Designing an antibody against a YCII-related protein from Kazachstania

The target is a YCII-related domain-containing protein from the yeast Kazachstania, possibly just one domain of it. Its site spans two helical stretches and the neighbouring strand and loops, with hydrophobic side chains beside a run of acidic ones. The binder is an antibody Fv. All structures and binding outcomes here are computed rather than measured.

Target sequence: MTEWCVVVMDKPGAERKKYGSLHVTGIKPIIKAGILLSGGQINDESNPPKAVGSHLQIRADTKQDVVEMLQNDPFSRYGVWDIDNAIIYRLDCVYRERLDLTL

Starting design: VH: EVKLLESGPGLVQPSQTLSLTCTVSGFSIKDWQVSWVRQPPGKGLEWIAAIDHEDKKSYNSALKSRLSINRDTSKSQVFLKMNSLQTEDTAIYFCTRLNKLQLTIYWGPGTMVTVSS VL: DIQMTQSPPSLSASLGDKVTITCQASQDIRLFAAWYQQKPGKAPRQLIRYMEFPMLGTPSRFSGSGSGRDFSFSISNVASEDIASYYCLQLYGNWTFGAGTKLEIK

Here is the predicted structure of the unmutated complex.
């Protein structure tokens, strides 16, 4: 099964905090299913850091499967993610350390 | 808005061929699996066929010899044919869309097909 | 093909009760199962995905649990609007629905 890396930036003026709990609730099942292998928010270099996007690593057969998952996420449905400009590419992972979900 | 809409003949005679069309909007069938599910009056749900984004076709094994599923991506349509109709094929036929990774399914309103002399 | 055994075929409950519906698959389906509600004359509505995770908009009184071959669906605090048929569905292979459970409120 192929792994995919995703970088998706937030749209200008996105209400990321407003939809954060819906987003986290939605990713829990795909974490348990072994589909979402890594994920987190992308921060800029300000102090304190500001969230500006999301990073995901997803196990899927096709790039289209990944796009479908992103499109149905609350962050896409409520205009947080700039899906049209997302960067999605294949990864042959050599090493990964497991971390438990902290939320 | 995601929509699926079934269309078909309503009434057909035994031994004839059923032809159903699912017309979709709000998404591209190039990217999504579409399945047909039926429900005889007063009975449960039965999956009958699917066609995925790669044009791979799957059929309920009990019905496979009578079924054909196809699609026209340029018309946003999925087609189901069922040969040699019997009265037991009377049912509401639903068109559905699968999001494989989210494990979510959207349903059309269904179309009633009655097989009667 | 994967068989799905759903029980009971019908339930009668009072308002506020907790009810539980079970399904058993003929093989391990991991967590690739869903639960559906269907009211008369309407299309089925998906309530649960991945065996235990609610769809967006599913009332909190609906819950799912289990893994592998055995899984269940519960309604706590049953309300009159919960009168419907409920179906499990496995999505591990070619789809198989359970036979359904009709819920009635006495």
């Amino acid at each position: 099964m192929t792994e995919w890396c995703v970088v998706v930036m937030d749209k200008p003026g996105a209400e990321r905090k407003k939809y954060g709990s819906l987003h986290v609730t939605g990713i829990k099942p795909i974490i348990k299913a072994g589909i979402l292998l890594s994920g987190g928010q992308i921060n800029d270099e300000s102090n304190p850091p500001k969230a500006v996007g999301s990073h995901l690593q997803i196990r899927a057969d096709t790039k289209q499967d990944v796009v479908e998952m992103l499109q149905n996420d609350p962050f896409s449905r409520y205009g947080v993610w700039d899906i049209d400009n997302a960067i999605i590419y294949r990864l042959d992972c050599v090493y990964r350390e497991r971390l438990d979900l902290t939320l | 808005e995601v929509k699926l809409l079934e269309s078909g003949p309503g009434l057909v005679q035994p031994s004839q061929t059923l032809s159903l069309t699912c017309t979709v909007s709000g998404f591209s069938i190039k990217d999504w699996q579409v399945s047909w599910v039926r429900q005889p009056p007063g009975k449960g749900l039965e999956w009958i066929a699917a066609i995925d984004h790669e044009d791979k076709k799957s059929y309920n094994s009990a019905l496979k010899s009578r079924l054909s599923i196809n699609r026209d991506t340029s018309k946003s349509q999925v087609f189901l044919k069922m040969n040699s109709l019997q009265t037991e094929d009377t049912a509401i036929y639903f068109c559905t869309r699968l999001n494989k990774l989210q494990l979510t399914i959207y349903w059309g309103p269904g179309t009633m097909v009655t097989v009667s002399s | 093909d994967i068989q799905m055994t759903q029980s009971p075929p019908s339930l009668s409950a009072s308002l506020g009760d907790k009810v539980t519906i079970t399904c058993q698959a003929s093989q391990d389906i991991r967590l690739f199962a869903a639960w559906y509600q269907q009211k008369p004359g309407k299309a089925p509505r998906q309530l649960i995905r991945y065996m235990e995770f609610p769809m967006l908009g599913t009332p909190s009184r609906f819950s799912g649990s289990g893994s592998g071959r055995d899984f269940s669906f519960s309604i706590s605090n049953v309300a009159s609007e919960d009168i419907a048929s409920y179906y499990c569905l496995q999505l591990y292979g070619n789809w198989t629905f359970g036979a359904g459970t009709k819920l009635e409120i006495k």

Residues are numbered sequentially along each chain, not by an antibody numbering scheme. Initially the heavy chain mainly faces target residues 60 to 69, and the light chain residues 26 to 35. Each design modifies the running best, which begins as the starting design.

The first design changes heavy-chain tyrosine 106 to leucine in CDR-H3, where the tyrosine only grazes target Asn72. Once this variant is adopted, the binder is predicted to bind more loosely. No reliable pose emerges, and so slight a contact does not explain the loss. Tyr106 stays.

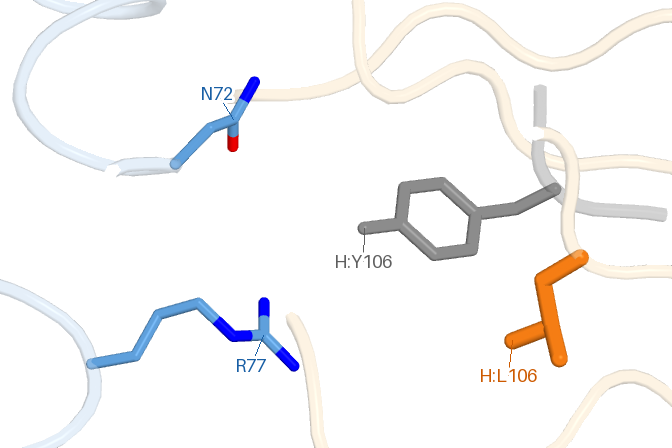
Heavy-chain tyrosine 106 to leucine near target Asn72 and Arg77, with the old side chain gray, the new one orange and target residues blue. The close-ups each come from a single predicted structure, whose polar contacts are dashed; some don't hold up in repeat predictions, and the text doesn't count them.

The next design changes heavy-chain leucine 101 to isoleucine in CDR-H3. The leucine rests against target Ile35, Ala60, Asp65 and Met69. Versus the running best, this variant is probably the stronger binder. Isoleucine keeps those contacts and adds target Ile30, Ile58 and Val66, while heavy-chain Asp31 and Asn99 gain hydrogen bonds to the target. The two side chains are isomers, so branching nearer the backbone likely suits the shape of this largely hydrophobic pocket. Ile101 is carried forward.

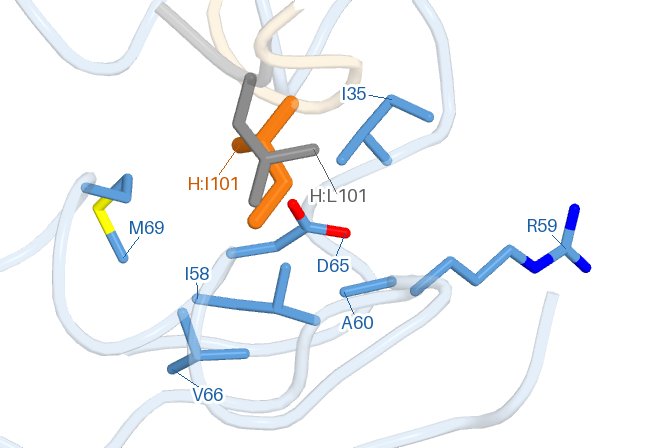
Heavy-chain leucine 101 to isoleucine among target Ile35, Ile58, Ala60, Asp65, Val66 and Met69.

Heavy-chain lysine 100 to arginine alters the neighbouring residue, which touches target Met1 and forms a salt bridge with Asp61. For this variant, we'd expect binding on par with the running best's. Arginine loses the Met1 contact but keeps the bridge, suggesting that either long, positive side chain serves. Lys100 stays.

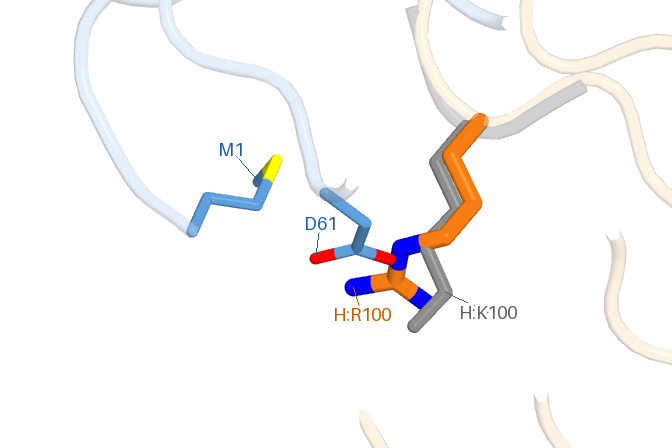
Heavy-chain lysine 100 to arginine beside target Met1 and Asp61.

The next design combines heavy-chain tryptophan 32 to phenylalanine in CDR-H1 with light-chain glutamate 52 to aspartate in CDR-L2. The tryptophan lies against target Gln64, Asp65 and Glu68, and the glutamate pairs with target Lys32. Within the binder, these changes increase the predicted affinity. Phenylalanine covers the same residues, the shorter aspartate makes no lasting contact, and light-chain Phe53 gains target Thr25 and Gly26. The interface may settle more closely, though neither substitution can be credited alone. Both are carried forward.

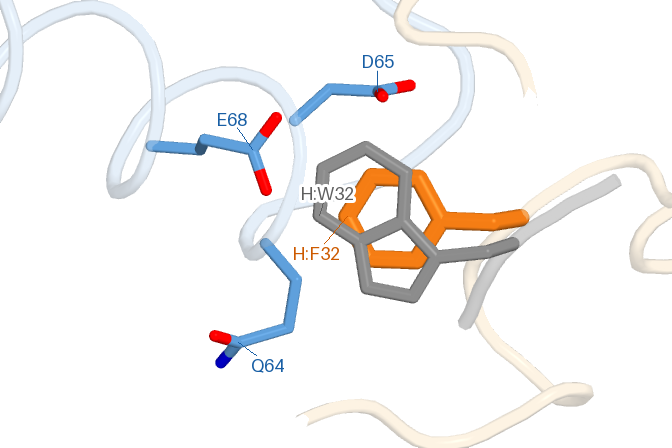
Heavy-chain tryptophan 32 to phenylalanine with target Gln64, Asp65 and Glu68.

Light-chain leucine 31 to methionine replaces a CDR-L1 residue that leans on target Lys32. With this substitution, the binder ends up binding about as well as before in the model. Methionine also reaches target Ala33, but light-chain Tyr50 loses target Ile35, so the differences may cancel. Leu31 stays.

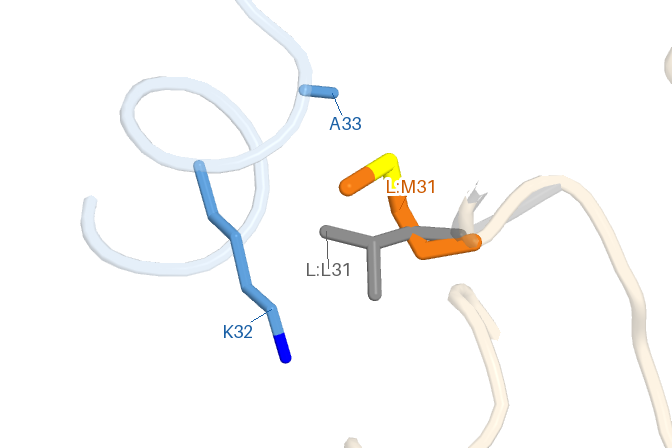
Light-chain leucine 31 to methionine beside target Lys32 and Ala33.

Heavy-chain arginine 97 to threonine changes a CDR-H3 residue that forms a salt bridge with target Glu68. As far as predicted binding goes, this substitution is highly detrimental. Threonine makes no stable contact, heavy-chain Ile101 loses target Ile58 and Val66, and heavy-chain Asp31 loses its hydrogen bond. A bridge from light-chain Asp52 to target Lys32 does not compensate. The arginine probably both balances the acidic helix and helps seat the heavy chain, and it is retained.

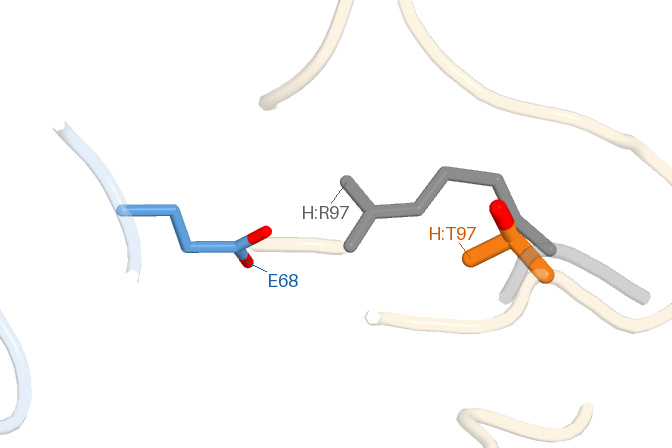
Heavy-chain arginine 97 to threonine with target Glu68.

The next design changes heavy-chain phenylalanine 32 to asparagine and, in CDR-H3, heavy-chain glutamine 102 to isoleucine. The phenylalanine covers target Gln64, Asp65 and Glu68, while the glutamine touches Met69 and hydrogen-bonds to Asn72. Once this variant is adopted, the binder is expected to bind as before. Asparagine only brushes the helix, isoleucine sits against target Met69 and Asn72, and heavy-chain Arg97 gains a bridge to target Asp65. Gains may offset losses, but the separate effects are unknown. Neither substitution is kept.

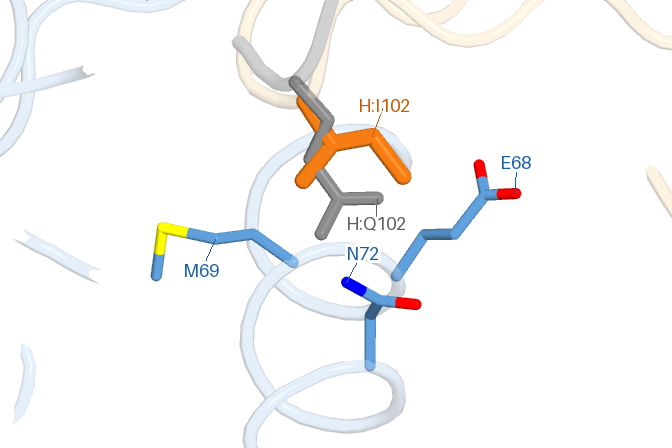
Heavy-chain glutamine 102 to isoleucine near target Glu68, Met69 and Asn72.

Heavy-chain asparagine 99 to tyrosine in CDR-H3 comes paired with light-chain arginine 30 to threonine in CDR-L1. The asparagine hydrogen-bonds to target Glu68, and the arginine to the backbone of target Ala33. Versus the running best, this variant is probably the weaker binder. Tyrosine lies against target Glu68 and Met69 and bonds to the Met69 backbone, but heavy-chain Gln102 loses its contacts, and threonine makes no lasting one. Crowding by the ring, the lost Ala33 bond or both could be responsible. Both substitutions are discarded.

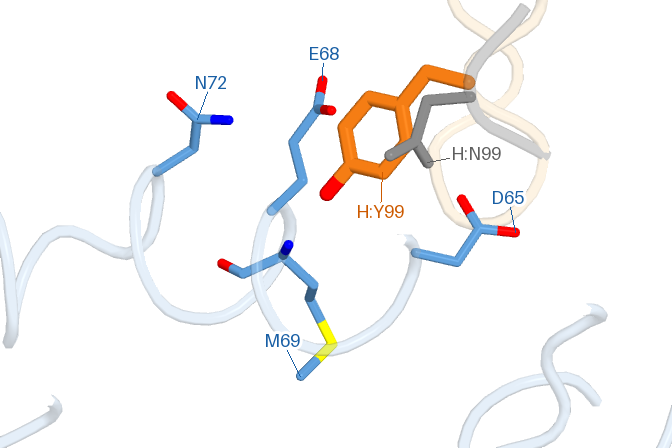
Heavy-chain asparagine 99 to tyrosine with target Asp65, Glu68, Met69 and Asn72.

The next design changes light-chain arginine 30 to tyrosine and light-chain arginine 49 to tyrosine. Arg30 bonds to the target Ala33 backbone, while Arg49, in the framework, just reaches target Gly26. For this variant, we'd expect binding to be much weaker than the running best's. Tyr30 finds no stable partner, Tyr49 meets target Pro29, and light-chain Phe53 trades target Thr25 and Gly26 for Lys28. The lost backbone bond is again a suspect, but Arg30 is not tested alone. Both arginines stay.

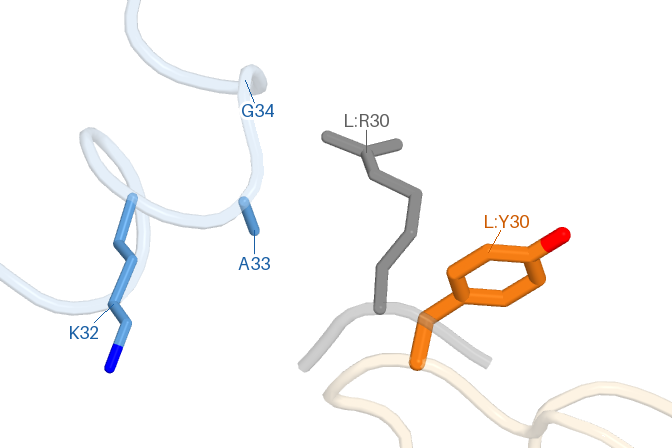
Light-chain arginine 30 to tyrosine near target Lys32, Ala33 and Gly34.

Heavy-chain isoleucine 101 to arginine replaces the side chain in the pocket lined by target Ile30, Ile35, Ile58, Val66 and Met69. Within the binder, this change sharply decreases the predicted affinity. No trustworthy pose results. Despite the acidic residues nearby, burying a long, charged side chain among hydrophobic ones is probably too costly. Ile101 stays.

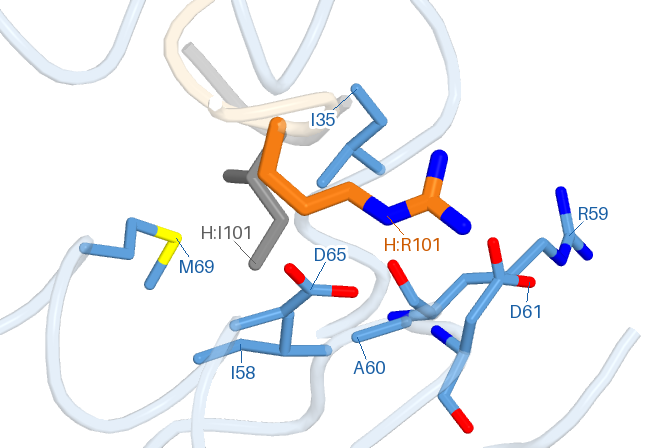
Heavy-chain isoleucine 101 to arginine with target Ile35, Ile58, Ala60, Asp61, Asp65 and Met69.

Heavy-chain lysine 30 to threonine alters a CDR-H1 residue in glancing contact with target Thr62. With this substitution, the binder ends up with about the same computed affinity. Threonine is equally peripheral, which likely explains the indifference, although heavy-chain Asp31 loses some packing against Thr62. Lys30 stays.

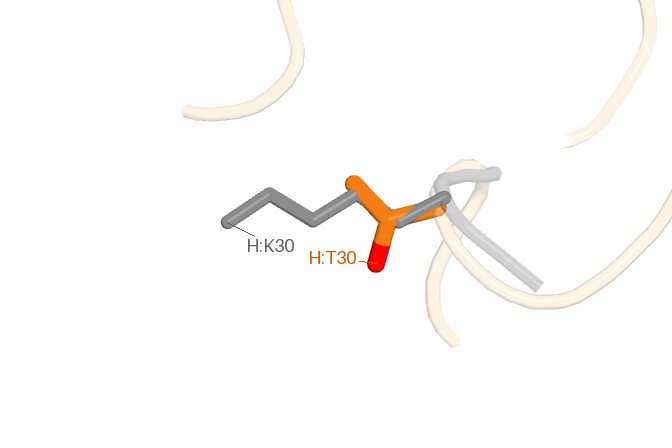
Heavy-chain lysine 30 to threonine, with no target residue close enough to be drawn.

The next design changes heavy-chain asparagine 99, hydrogen-bonded to target Glu68, to glutamine. As far as predicted binding goes, this substitution is beneficial. Glutamine bonds to both the backbone and side chain of target Asp65 while resting against Glu68. Its extra methylene probably brings the amide within reach of these partners without tyrosine's bulk. Gln99 is carried forward.

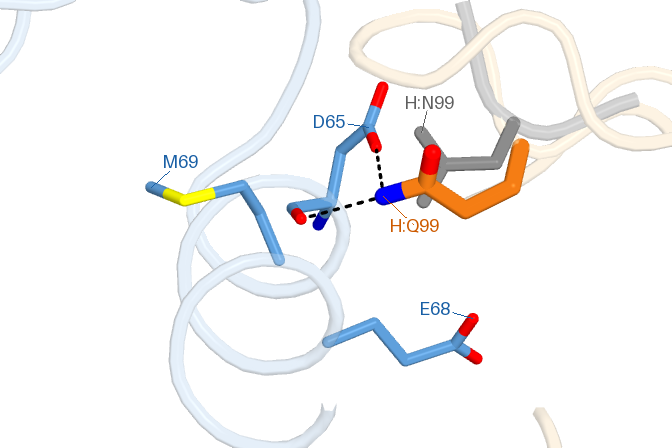
Heavy-chain asparagine 99 to glutamine with target Asp65, Glu68 and Met69.

Heavy-chain aspartate 31 to leucine in CDR-H1 is combined with light-chain tyrosine 50 to glycine in CDR-L2. The aspartate touches target Gln64 and makes a backbone hydrogen bond with Thr62, while the tyrosine covers target Pro29, Ile30 and Ala33. Once this variant is adopted, the binder is predicted to bind far more loosely. The model finds no dependable pose. Stripping the ring from a hydrophobic patch is a plausible cause, but the leucine may contribute too. Neither substitution is kept.

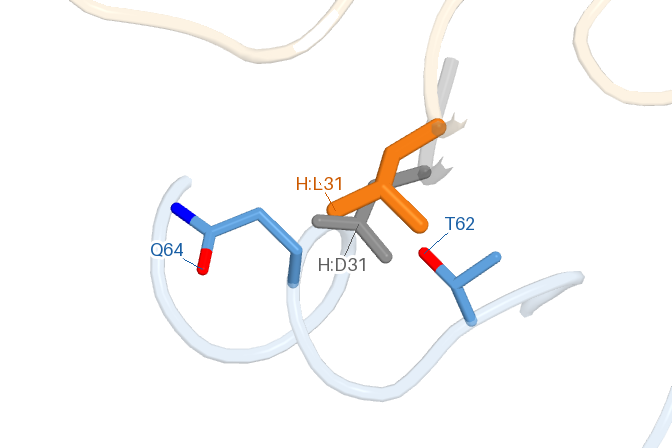
Heavy-chain aspartate 31 to leucine near target Thr62 and Gln64.

Heavy-chain isoleucine 101 to tryptophan returns to the residue in the hydrophobic pocket. Versus the running best, this variant is probably a much weaker binder. Tryptophan touches target Ile30, Ile58 and Met69 but misses Ile35, Ala60, Asp65 and Val66, and heavy-chain Gln99 loses its contacts. The ring seems too large to seat, displacing the loop around it. Ile101 stays.

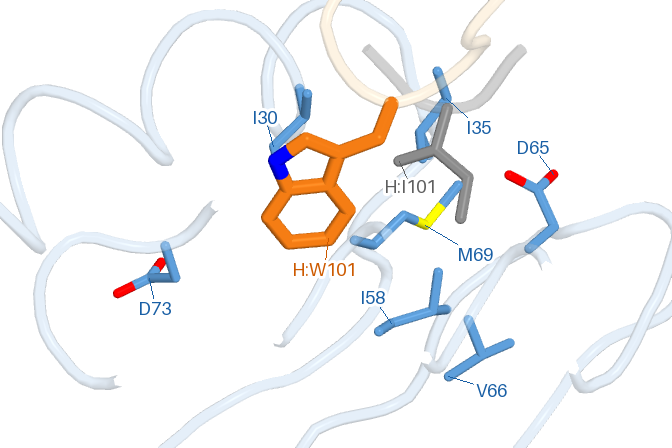
Heavy-chain isoleucine 101 to tryptophan with target Ile30, Ile35, Ile58, Asp65, Val66 and Met69.

Heavy-chain glutamine 102 to asparagine shortens the side chain that touches target Met69 and bonds to Asn72. For this variant, we'd expect binding comparable to the running best's. Asparagine only skims target Ile30 and Met69, but the heavy-chain Ile101 backbone gains a hydrogen bond to target Asp65, and heavy-chain Tyr106 gains one to target Glu68. The Asn72 bond thus appears replaceable. Gln102 stays.

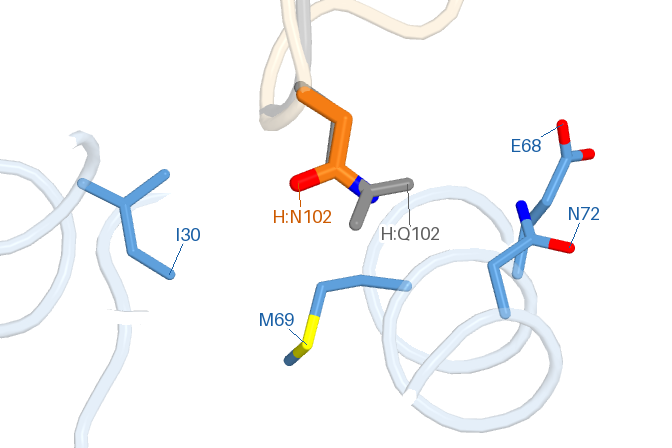
Heavy-chain glutamine 102 to asparagine near target Ile30, Glu68, Met69 and Asn72.

Heavy-chain lysine 100 to valine replaces the residue that touches target Met1 and pairs with Asp61. Within the binder, this change greatly decreases the predicted affinity. Valine scarcely reaches target Met1, Asp61 and Asp65, and heavy-chain Gln102 loses its bond to target Asn72. Since arginine is tolerated here, a positive charge that reaches Asp61 is probably what matters. Lys100 stays.

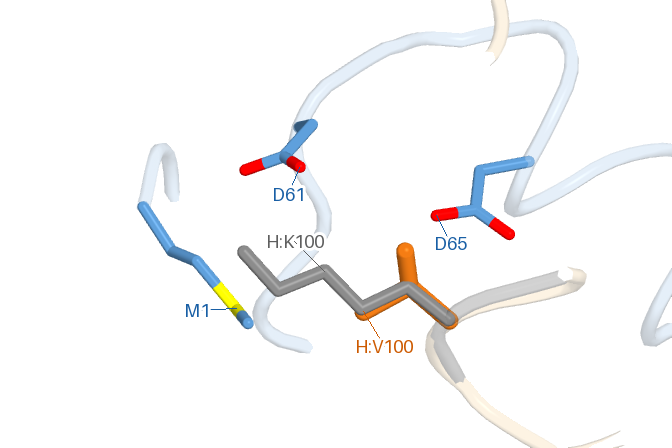
Heavy-chain lysine 100 to valine with target Met1, Asp61 and Asp65.

The best design overall carries heavy-chain tryptophan 32 to phenylalanine, asparagine 99 to glutamine and leucine 101 to isoleucine, plus light-chain glutamate 52 to aspartate. It is predicted to bind far better than the starting design, with a confidently modelled interface.

Final design: VH: EVKLLESGPGLVQPSQTLSLTCTVSGFSIKDFQVSWVRQPPGKGLEWIAAIDHEDKKSYNSALKSRLSINRDTSKSQVFLKMNSLQTEDTAIYFCTRLQKIQLTIYWGPGTMVTVSS VL: DIQMTQSPPSLSASLGDKVTITCQASQDIRLFAAWYQQKPGKAPRQLIRYMDFPMLGTPSRFSGSGSGRDFSFSISNVASEDIASYYCLQLYGNWTFGAGTKLEIK

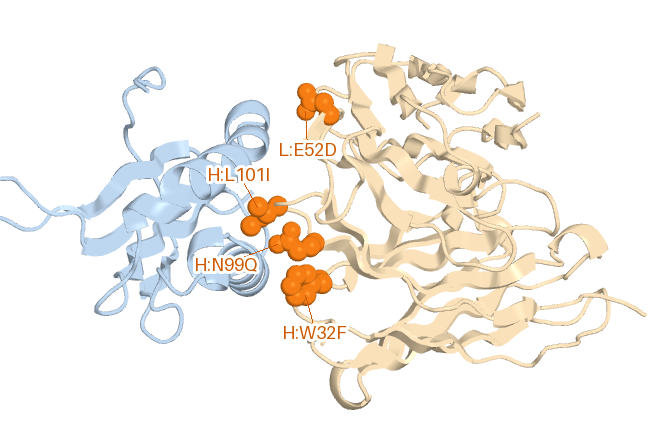
The whole final complex, with the target pale blue, the binder pale orange and side chains that differ from the start as orange spheres.

The predictions favor an interface centred on CDR-H3. Heavy-chain position 101 wants a compact, branched hydrophobic side chain, with isoleucine the best of those tried, in the pocket formed by target Ile30, Ile35, Ile58, Val66 and Met69. Around it, the acidic target residues call for arginine at heavy-chain 97 facing Glu68, lysine or arginine at 100 facing Asp61, and glutamine at 99 bonding to Asp65.

With less certainty, because they are changed only in pairs, the predictions also favor keeping light-chain Tyr50 over target Pro29, Ile30 and Ala33, light-chain Arg30 at the Ala33 backbone, and heavy-chain Asp31 beside target Thr62. Heavy-chain positions 30 and 102 and light-chain position 31 tolerate the replacements tried. The changes to avoid are charge or bulk in the pocket, short neutral residues at heavy-chain 97 or 100, and leucine in place of heavy-chain Tyr106, which appears to matter more than its contacts suggest.